The target here is glyceraldehyde-3-phosphate dehydrogenase, an enzyme of glycolysis, from Spiruromorpha; the stretch modelled may be only one domain of it. The binder is a 90-residue miniprotein. Both the structures and the effects of the edits described below are computed, the effects from scores of the modelled interface, and nothing has been tested at the bench.

Target sequence: MSKPKVGINGFGRIGRLVLRAAVEKDTVDVVSVNDPFINMDYMVYMFKYDSTHGRFKGTVTAEGGKLVVSSTGKSTHKITVHNSKDPKEIPWGTDGAEYVVESTGVF

Starting binder: SESEELMKQFLKKIKDLMENGNAESFLEEVKKIAEKYLPLFKEFDESPEADFFLEILVFMINIQPVEGKKSDSEVLKHLYVIFSLVFDDN

Computed backbone of the complex, before any changes:
């Protein structure tokens, strides 16, 4: 079974948990992320020095308009970044996502 | 803590559903279980731990398959892997 491909809407506490776990377990392929208020360079900083989940021990960089994340001995995730306030504008399927993880809602 | 034990109970119910449940109605059943647990976590309100657990419940309720031609069984296998990202497993 191929790894499920996901897009993450929101780069808050849950969004970072999901991305971190996906990279470290290497069981899910994160292909895109959206956050209307956090640009790519700030995503690198927040993910690397995460006060909630701890410092990320792998590599996170911003390259060619993508967030590039890997853990030692695991697959590299090249993640398309969106900064849209309108979720209808996000082309999750075009980015390769099969599921969307919603981490911004409160119900 | 009591909120941690409550989260373990919730995750056990979800895991049992993933292993024994009906693939056709899986997301509906996850939502029903989560809706039972939401008010229980709110009784520990204003705790950072309980707020984090509420975020996990919302994550599970709101995961959306992108439109495609996957069978219900394939979706269930994928959701098992995705939900397992938040499980404390070794």
């Amino acid at each position: 079974m191929s790894k499920p491909k996901v897009g993450i809407n929101g780069f808050g506490r849950i969004g970072r948990l999901v991305l971190r776990a996906a990279v470290e377990k290497d069981t899910v392929d994160v292909v895109s992320v959206n956050d209307p208020f956090i640009n790519m360079d700030y995503m690198v900083y927040m993910f690397k020095y995460d006060s909630t989940h701890g410092r990320f021990k792998g590599t996170v960089t911003a390259e060619g308009g993508k967030l590039v994340v890997s853990s030692t001995g695991k697959s590299t995730h090249k993640i398309t970044v969106h900064n849209s306030k309108d979720p209808k504008e996000i082309p999750w399927g075009t980015d390769g996502a099969e599921y969307v993880v919603e981490s911004t809602g409160v119900f | 803590s009591e909120s941690e034990e409550l989260m373990k109970q919730f995750l056990k119910k979800i895991k049992d559903l993933m292993e024994n449940g009906n693939a056709e109605s899986f997301l509906e059943e996850v939502k029903k279980i989560a809706e039972k647990y939401l008010p229980l976590f709110k009784e520990f309100d204003e705790s950072p731990e309980a707020d984090f657990f509420l975020e996990i419940l919302v994550f599970m309720i709101n995961i959306q398959p992108v439109e495609g031609k996957k069978s219900d069984s394939e979706v269930l296998k994928h959701l098992y892997v995705i939900f397992s990202l938040v499980f404390d497993d070794n």

In the model, the starting binder lays two helices and a short strand against the target. The binder's third helix presents F52, E55 and F59 to a target helix containing R13, I14, L17 and V18, with E55 forming a salt bridge to R13. The binder's strand then runs beside the target's edge strand: Q64 and V66 pair backbone to backbone with the target's V100 and E98, while I63 and P65 rest on its Y99. K70 forms a salt bridge with E98. Finally, the binder's fourth helix sets H78, L79 and I82 around P4 and Y99, and L85 against A21, A22 and V28.

How does a candidate carrying N62Q, I63V and I82M compare with the starting design? It probably falls far behind. In the parent sequence, N62 at the end of helix 3 touches the target's E102, I63 on the strand covers Y99, and I82 on helix 4 nestles among P4, V6 and Y99. The model can't place this candidate reliably, so its new contacts can't be read. Perhaps the altered sizes of the side chains fit this surface less well, but the three edits can't be separated.

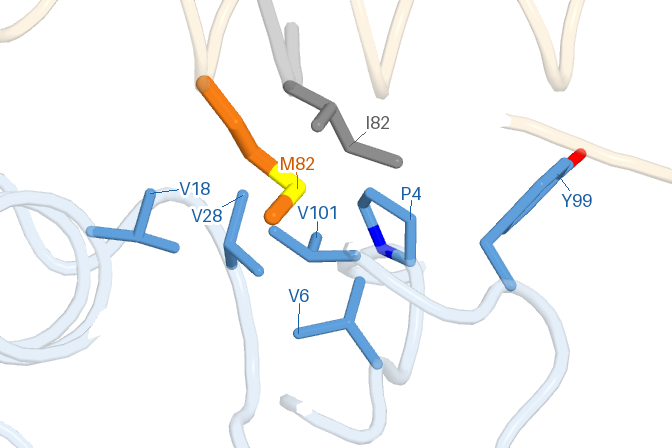
I82M, with the old side chain in gray, the new one in orange and target residues including P4, V6 and Y99 in blue. Only one of the repeated predictions is pictured each time, with dashes for its possible hydrogen bonds; the text goes by what most predictions agree on, which may be fewer bonds.

How would I61A and D88E together change the binder's engagement with the target? They are predicted to strengthen it, so both carry forward. I61, on helix 3, has no lasting contact with the target, whereas A61 meets F107. The binder's E35 now reaches F107 too. On the tail loop, residue 88 keeps its negative charge and touches nothing before or after. The smaller alanine may let the binder settle better around F107, though such modest contacts explain only part of the gain.

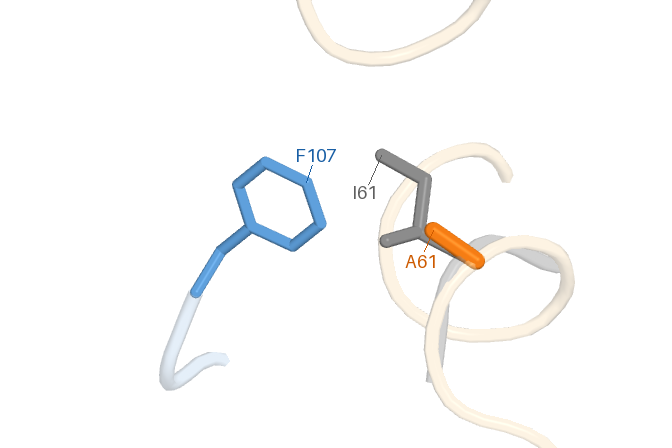
I61A, shown with the target's F107.

For binding to the target, is the F52Y and P65V candidate an upgrade or a downgrade on this new parent sequence? Neither: the model predicts a sideways move, and the parent stays. On helix 3, F52 leans on R13, I14 and L17, while Y52 keeps only L17. On the strand, V65 covers Y99 just as P65 did. V58 also loses its touch on G105. Tyrosine is still aromatic and valine still greasy, which may be why so little changes overall.

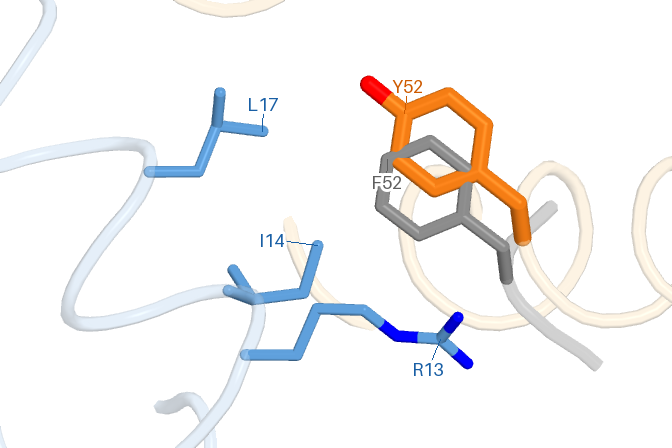
F52Y, shown with the target's R13, I14 and L17.

Could F52L, E55H and I63L cost the binder some of its grip on the target? Yes, the predicted grip loosens severely, and the parent sequence stands. F52 lies on R13, I14 and L17, E55 holds R13 by a salt bridge, and I63 covers Y99. The model finds no dependable placement for the edited binder, so what replaces those contacts is unknown. One plausible factor is that histidine lacks glutamate's negative charge, which suits the positive R13.

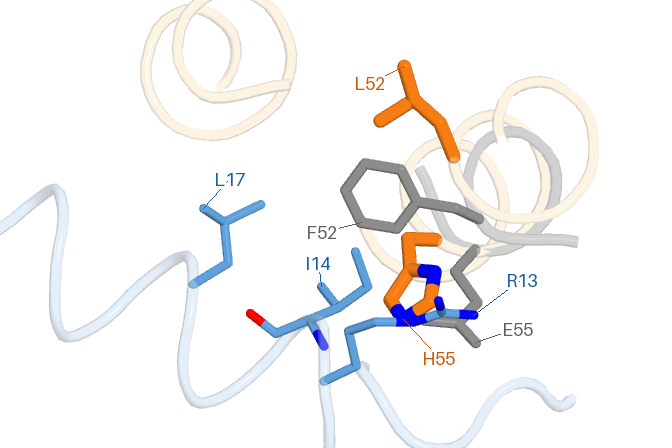
E55H and F52L, shown with the target's R13, I14 and L17.

Stronger binder, weaker binder or no change: where does the candidate with F52S and Q64E belong? Weaker binder, by prediction, so it is set aside. S52 loses all the contacts F52 made with R13, I14 and L17. E64 keeps the strand's backbone pairing with V100. Elsewhere F59 lets go of I14 and V86 of L17, while L85 gains a backbone hydrogen bond to K25. Serine is probably too small and polar to replace phenylalanine on this largely greasy patch.

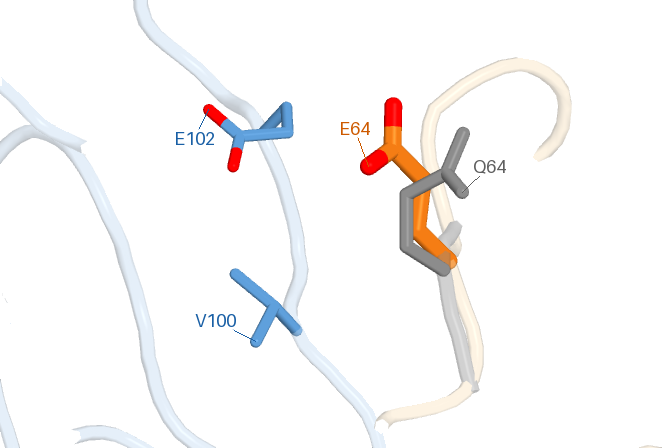
Q64E, shown with the target's V100 and E102.

How does a candidate with F52Y, H78D and L85A measure up to the parent sequence? It probably outperforms it, and all three edits carry forward. Y52 again keeps only L17. On helix 4, D78 gives up M1 but holds P4 and Y99, including the hydrogen bond to Y99, despite sitting near the like-charged E98. A85 trades A21, A22 and V28 for K25, which it also meets through a backbone hydrogen bond. V58 now reaches I14 and V106 instead of G105, and N62 pairs backbone to backbone with E102, while E35 loses F107 and F59 loses I14. The added backbone bonds may outweigh the lost greasy contact, but no single edit can claim the gain.

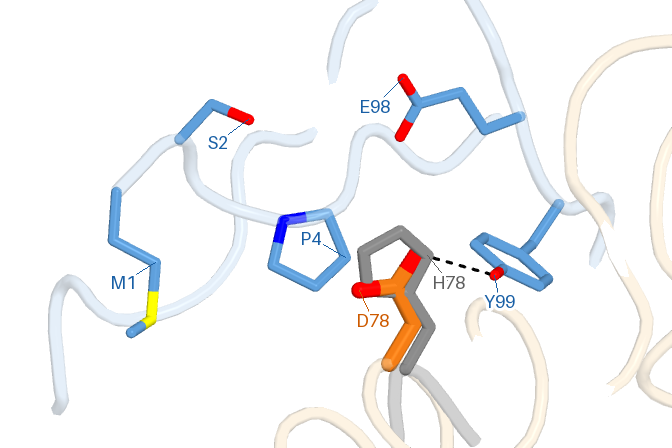
H78D, shown with target residues including M1, P4, E98 and Y99.

How would K42R, I56K and E74I change the binder's engagement with the target? They are predicted to weaken it badly, and the parent sequence is kept. All three sites graze the target both before and after: residue 42 on helix 2 near F107, 56 on helix 3 near L17, and 74 on helix 4 near Y99. The visible losses lie elsewhere. P65 leaves Y99, K69 drops its hydrogen bond to the backbone of G93, and K70 moves off E98, against small gains from V66 at W92 and V75 at Y99. Lysine's charge may sit poorly where greasy I56 was.

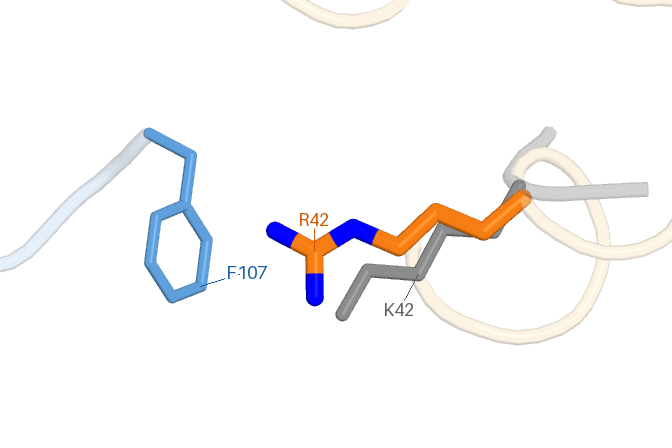
K42R, shown with the target's F107.

Is the candidate with E55G, D78Y and N90P an upgrade or a downgrade for binding? A downgrade, and a large one by prediction, so it goes no further. E55 now touches R13 and I14 and hydrogen-bonds to H53; G55 merely brushes L17, V18 and A21. Y78 swaps P4 and Y99 for M1, losing the hydrogen bond to Y99. At the tail, P90 gives up N90's faint contact with K25. The whole binder shifts, with D51 picking up a salt bridge to R13 as Y52 leaves L17. Glycine has no side chain with which to answer R13 or H53, which probably hurts.

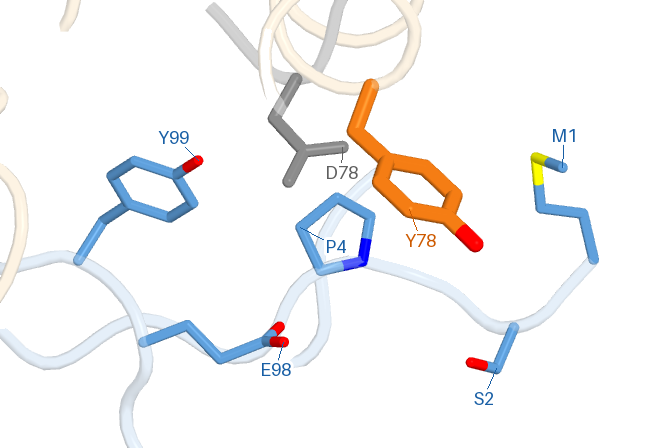
D78Y, shown with target residues including M1, P4, E98 and Y99.

Could F59Y and E74A cost the binder some of its grip? Yes, the model expects a much looser grip, and the parent sequence remains. Y59, on helix 3, touches the same V18 and V101 as F59 did, and A74 stays at the fringe of Y99 as E74 was. What disappears is K69's hydrogen bond to the backbone of G93, along with the backbone hydrogen bonds from A85 and E88 to K25. Tyrosine's added hydroxyl may be unwelcome between two valines, though the contacts don't settle it.

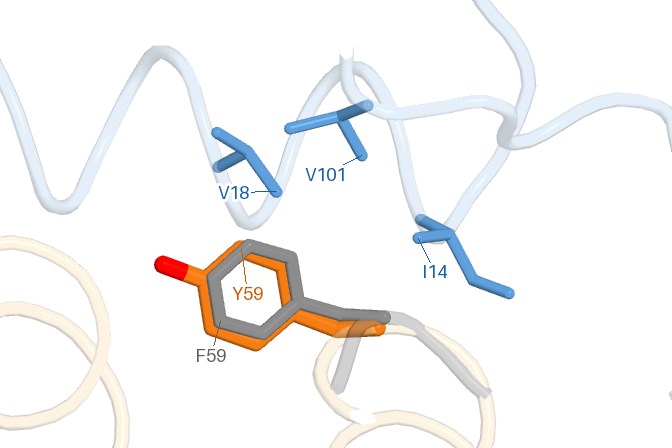
F59Y, shown with the target's I14, V18 and V101.

Stronger, weaker or unchanged: which bin suits K42P with K70R? Weaker, according to the prediction, and the parent sequence holds. P42 loses the slight touch that K42 had on F107. In the loop after the strand, K70 both covers E98 and forms a salt bridge with it; R70 keeps the coverage but not the salt bridge, even though its charge is the same. Proline also fits poorly within a helix, so the change in helix 2 may add to the damage.

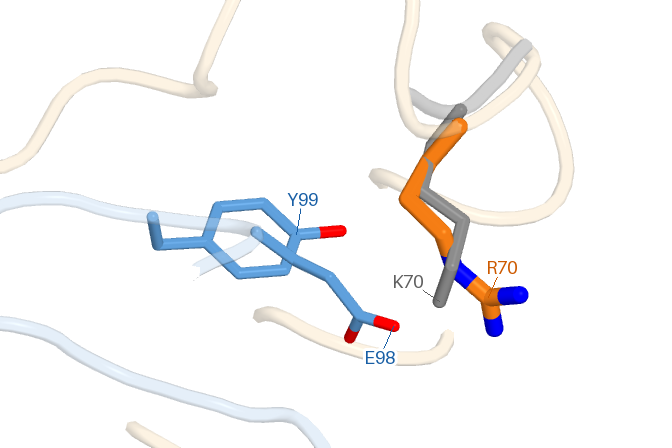
K70R, shown with the target's E98 and Y99.

How does a candidate with L38R, Q64R and E88L compare with the parent sequence? It probably underperforms, so nothing carries forward. R38, on helix 2, loses L38's contact with F107. R64 looks better on paper: it keeps the backbone pairing with V100, lies against that residue and adds a salt bridge to E102. L88 loses E88's backbone hydrogen bond to K25. V86 gains V18, but Y52 leaves L17 and V58 leaves V106. A charged arginine is likely a poor partner for F107, and the new salt bridge doesn't rescue the set.

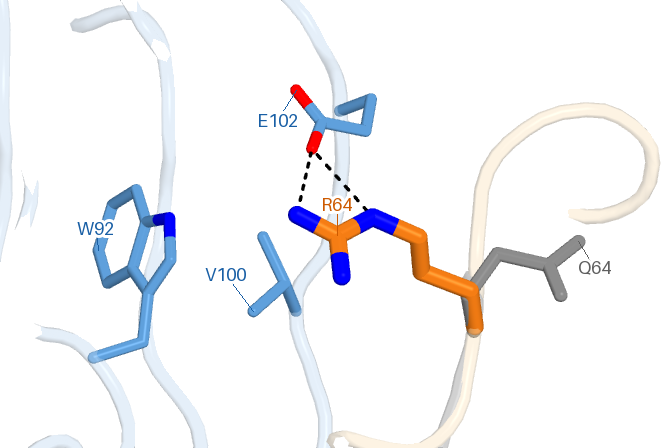
Q64R, shown with the target's W92, V100 and E102.

How would V75S, V81T and D89M change engagement with the target? They are predicted to strengthen it, and the three edits join the parent sequence. On helix 4, S75 stays against Y99, as V75 was, and adds a hydrogen bond to it. T81 keeps V81's contacts with P4 and T27. M89, in the tail, loses D89's faint touch on K25. There are costs: V58 leaves V106, K70 no longer lies against E98, and A85 loses its backbone hydrogen bond to K25. Serine's hydroxyl gives Y99 a polar partner, a likely but unproven source of the gain.

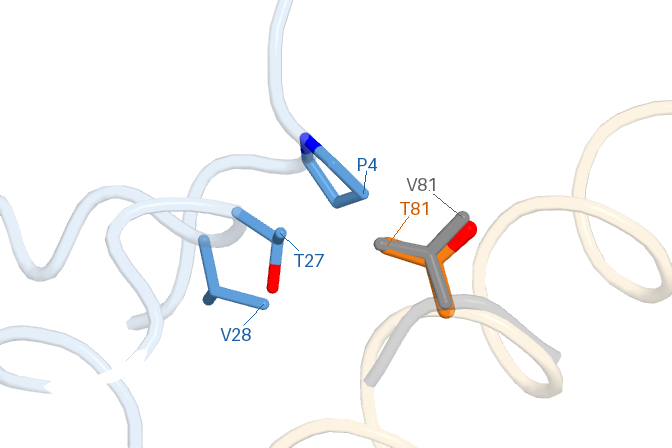
V81T, shown with the target's P4, T27 and V28.

Is F59A with P65V an upgrade or a downgrade for binding? A downgrade, the model suggests, and the parent sequence stays. A59 only skims I14, V101, E102 and S103, where F59 sat firmly against V18 and V101. V65 still covers Y99. Y52 compensates by reaching R13 and I14 and hydrogen-bonding to H53, yet V58 loses I14, V86 loses A21, and N62 loses its backbone pairing with E102. Alanine is probably too small to fill phenylalanine's place.

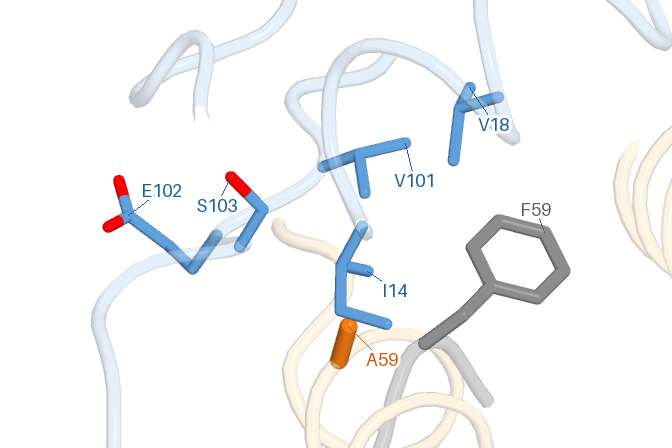
F59A, shown with target residues including I14, V18 and V101.

Could M60F and E67D cost the binder some of its grip? Yes, the predicted loss is large, and the candidate is dropped. Residue 60, on helix 3, has no lasting contact with the target in either version, and D67, in the loop, merely grazes G93. Around them, K69 exchanges its hold on G93 for a salt bridge with E98, while K70 loses its own salt bridge there. L27 gains Y99 and L38 gains F107. These trades don't explain so large a drop; bulky F60 may disturb the binder's own packing.

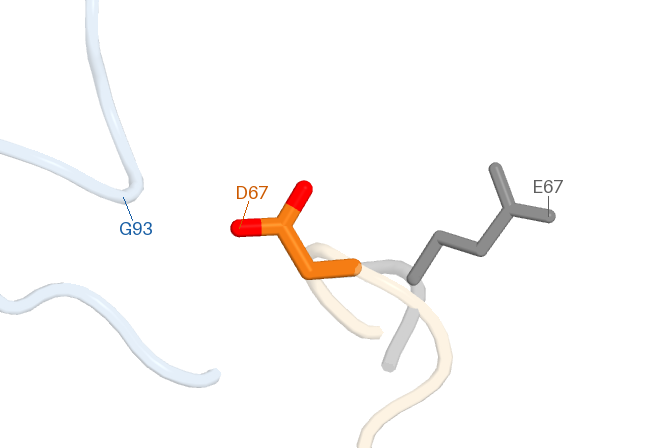
E67D, shown with the target's G93.

Stronger binder, weaker binder or no change: where do E28K, E74Q and F87A land together? Weaker, and by a wide predicted margin, leaving the parent sequence in place. Residues 28 on helix 2 and 87 near the tail have no lasting target contact before or after, and Q74 loses E74's faint touch on Y99. Even so, the binder shifts. Y52 gains R13, F59 gains I14 and S75 gains P4, but V58 leaves I14, N62 loses its backbone pairing with E102, and K69 loses its hydrogen bond to G93's backbone. Direct contacts don't reveal which edit is responsible.

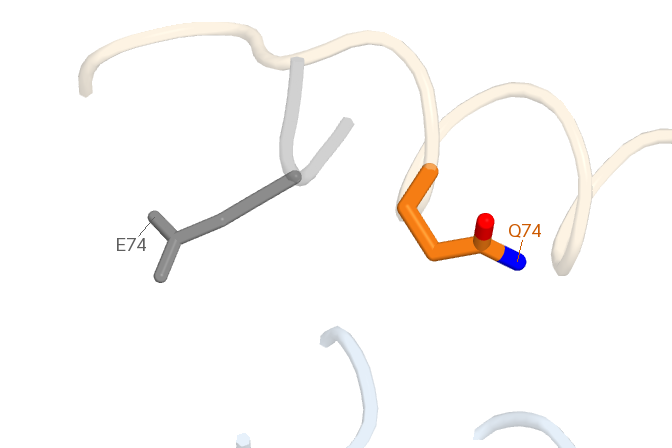
E74Q, with no target residue close enough to be drawn.

How does a candidate with F53Y, F59A and L79M measure up to the parent sequence? It probably underperforms, so the parent stays. Y53, on helix 3, is as far from the target as F53, and M79, on helix 4, still covers Y99. A59 repeats its earlier behavior, skimming I14, V101, E102 and S103. Y52 again gains R13, I14 and H53, while V58 loses I14 and N62 loses E102 entirely. F59A has now appeared in two weaker sets with different partners, which suggests that shrinking this side chain is harmful.

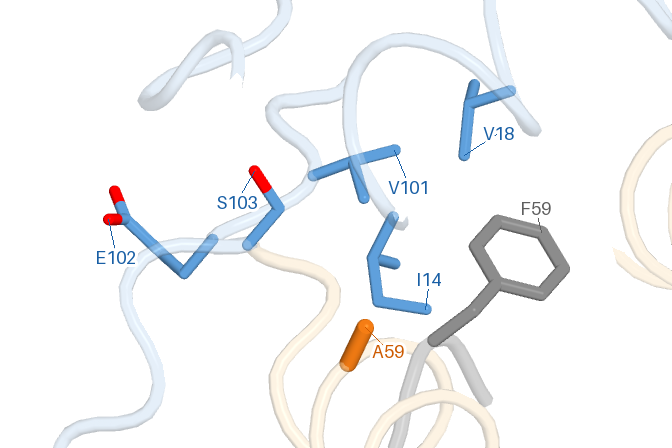
F59A, shown with target residues including I14, V18 and V101.

How would V30A, V58N and F87A change the binder's engagement? They are predicted to weaken it, and the parent sequence is unchanged. Residues 30 and 87 have no lasting target contact in either version. On helix 3, N58 trades V58's contact with I14 for one with F107, and the binder shifts. Y52 and F59 gain I14, but N62 loses its backbone pairing with E102, I63 leaves V101, and K70 loses its salt bridge with E98. Polar asparagine probably suits this greasy ground less well than valine.

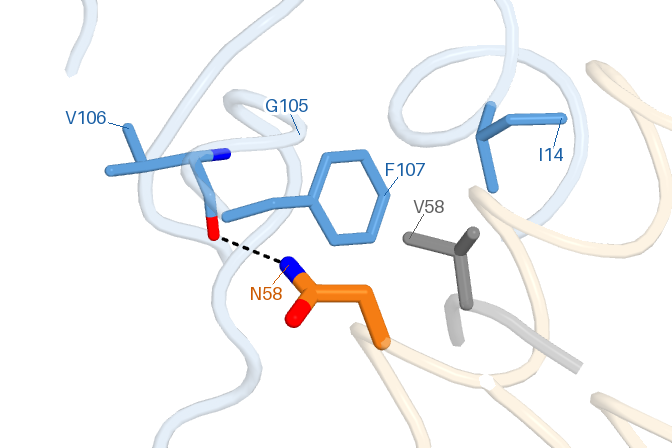
V58N, shown with the target's I14, G105, V106 and F107.

Is E35R with P65V an upgrade or a downgrade? A downgrade, by prediction, and the parent sequence stands. Residue 35, on helix 2, has no lasting contact with the target before or after, and V65 covers Y99 as P65 did. L54 even gains F107, K70 gains E98, and M89 gains R20. The contacts therefore don't explain the result. Reversing the charge at position 35 may matter within the binder itself, but that is a guess.

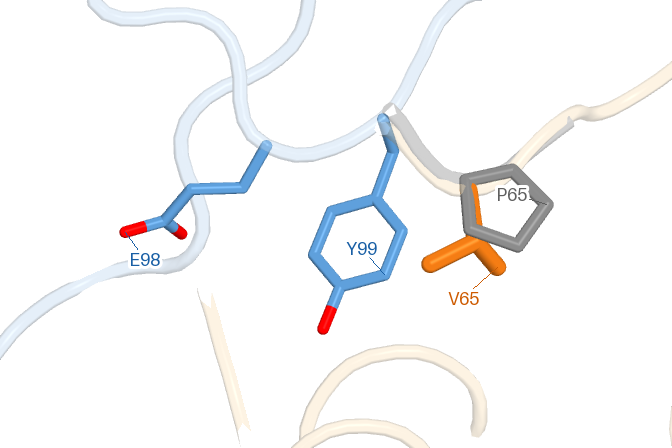
P65V, shown with the target's E98 and Y99.

The overall best is thus the candidate that brought in V75S, V81T and D89M on top of I61A, D88E, F52Y, H78D and L85A. It is predicted to be a far better binder than the starting design.

Final binder: SESEELMKQFLKKIKDLMENGNAESFLEEVKKIAEKYLPLFKEFDESPEADYFLEILVFMANIQPVEGKKSDSESLKDLYTIFSAVFEMN

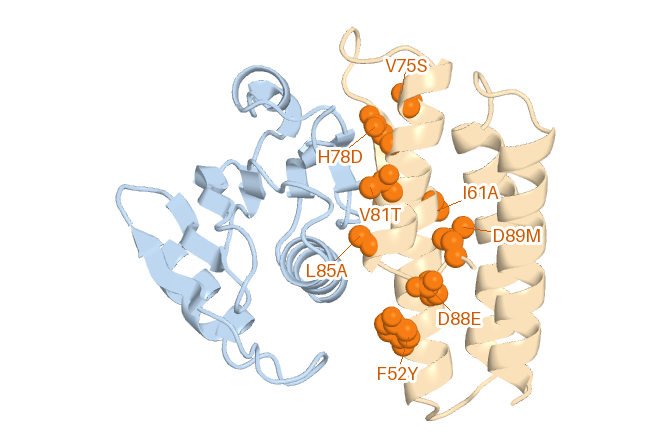
The whole final complex, with the target in pale blue, the binder in pale orange and the side chains that differ from the start as orange spheres.

What does this target want from a binder? The predictions favor a strand at positions 63 to 66 that pairs with the target's edge strand, with Q64 and V66 meeting V100 and E98 through their backbones, and greasy I63 and P65 covering Y99. P65V keeps that contact, but its sets come out level at best.

On helix 3, position 59 appears to need phenylalanine against V18 and V101, since sets with alanine or tyrosine there all fare worse. Position 52 accepts tyrosine, while the sets with leucine or serine lose ground. Position 58 favors a greasy valine, and glutamate at 55 suits R13 and H53; both sets that replace it fall far behind.

Helix 4 meets P4 and Y99 best with a mixture: greasy L79 and I82, plus S75 and D78, which hydrogen-bond to Y99. In the loop, lysines at 69 and 70 suit G93's backbone and the negative E98.

The predictions also advise against putting a charge at position 38, facing F107, or proline in helix 2. Position 74 deserves care as well: although E74 hardly meets the target, every set that replaces it does much worse. Because most edits were tried in company, these are leanings rather than rules.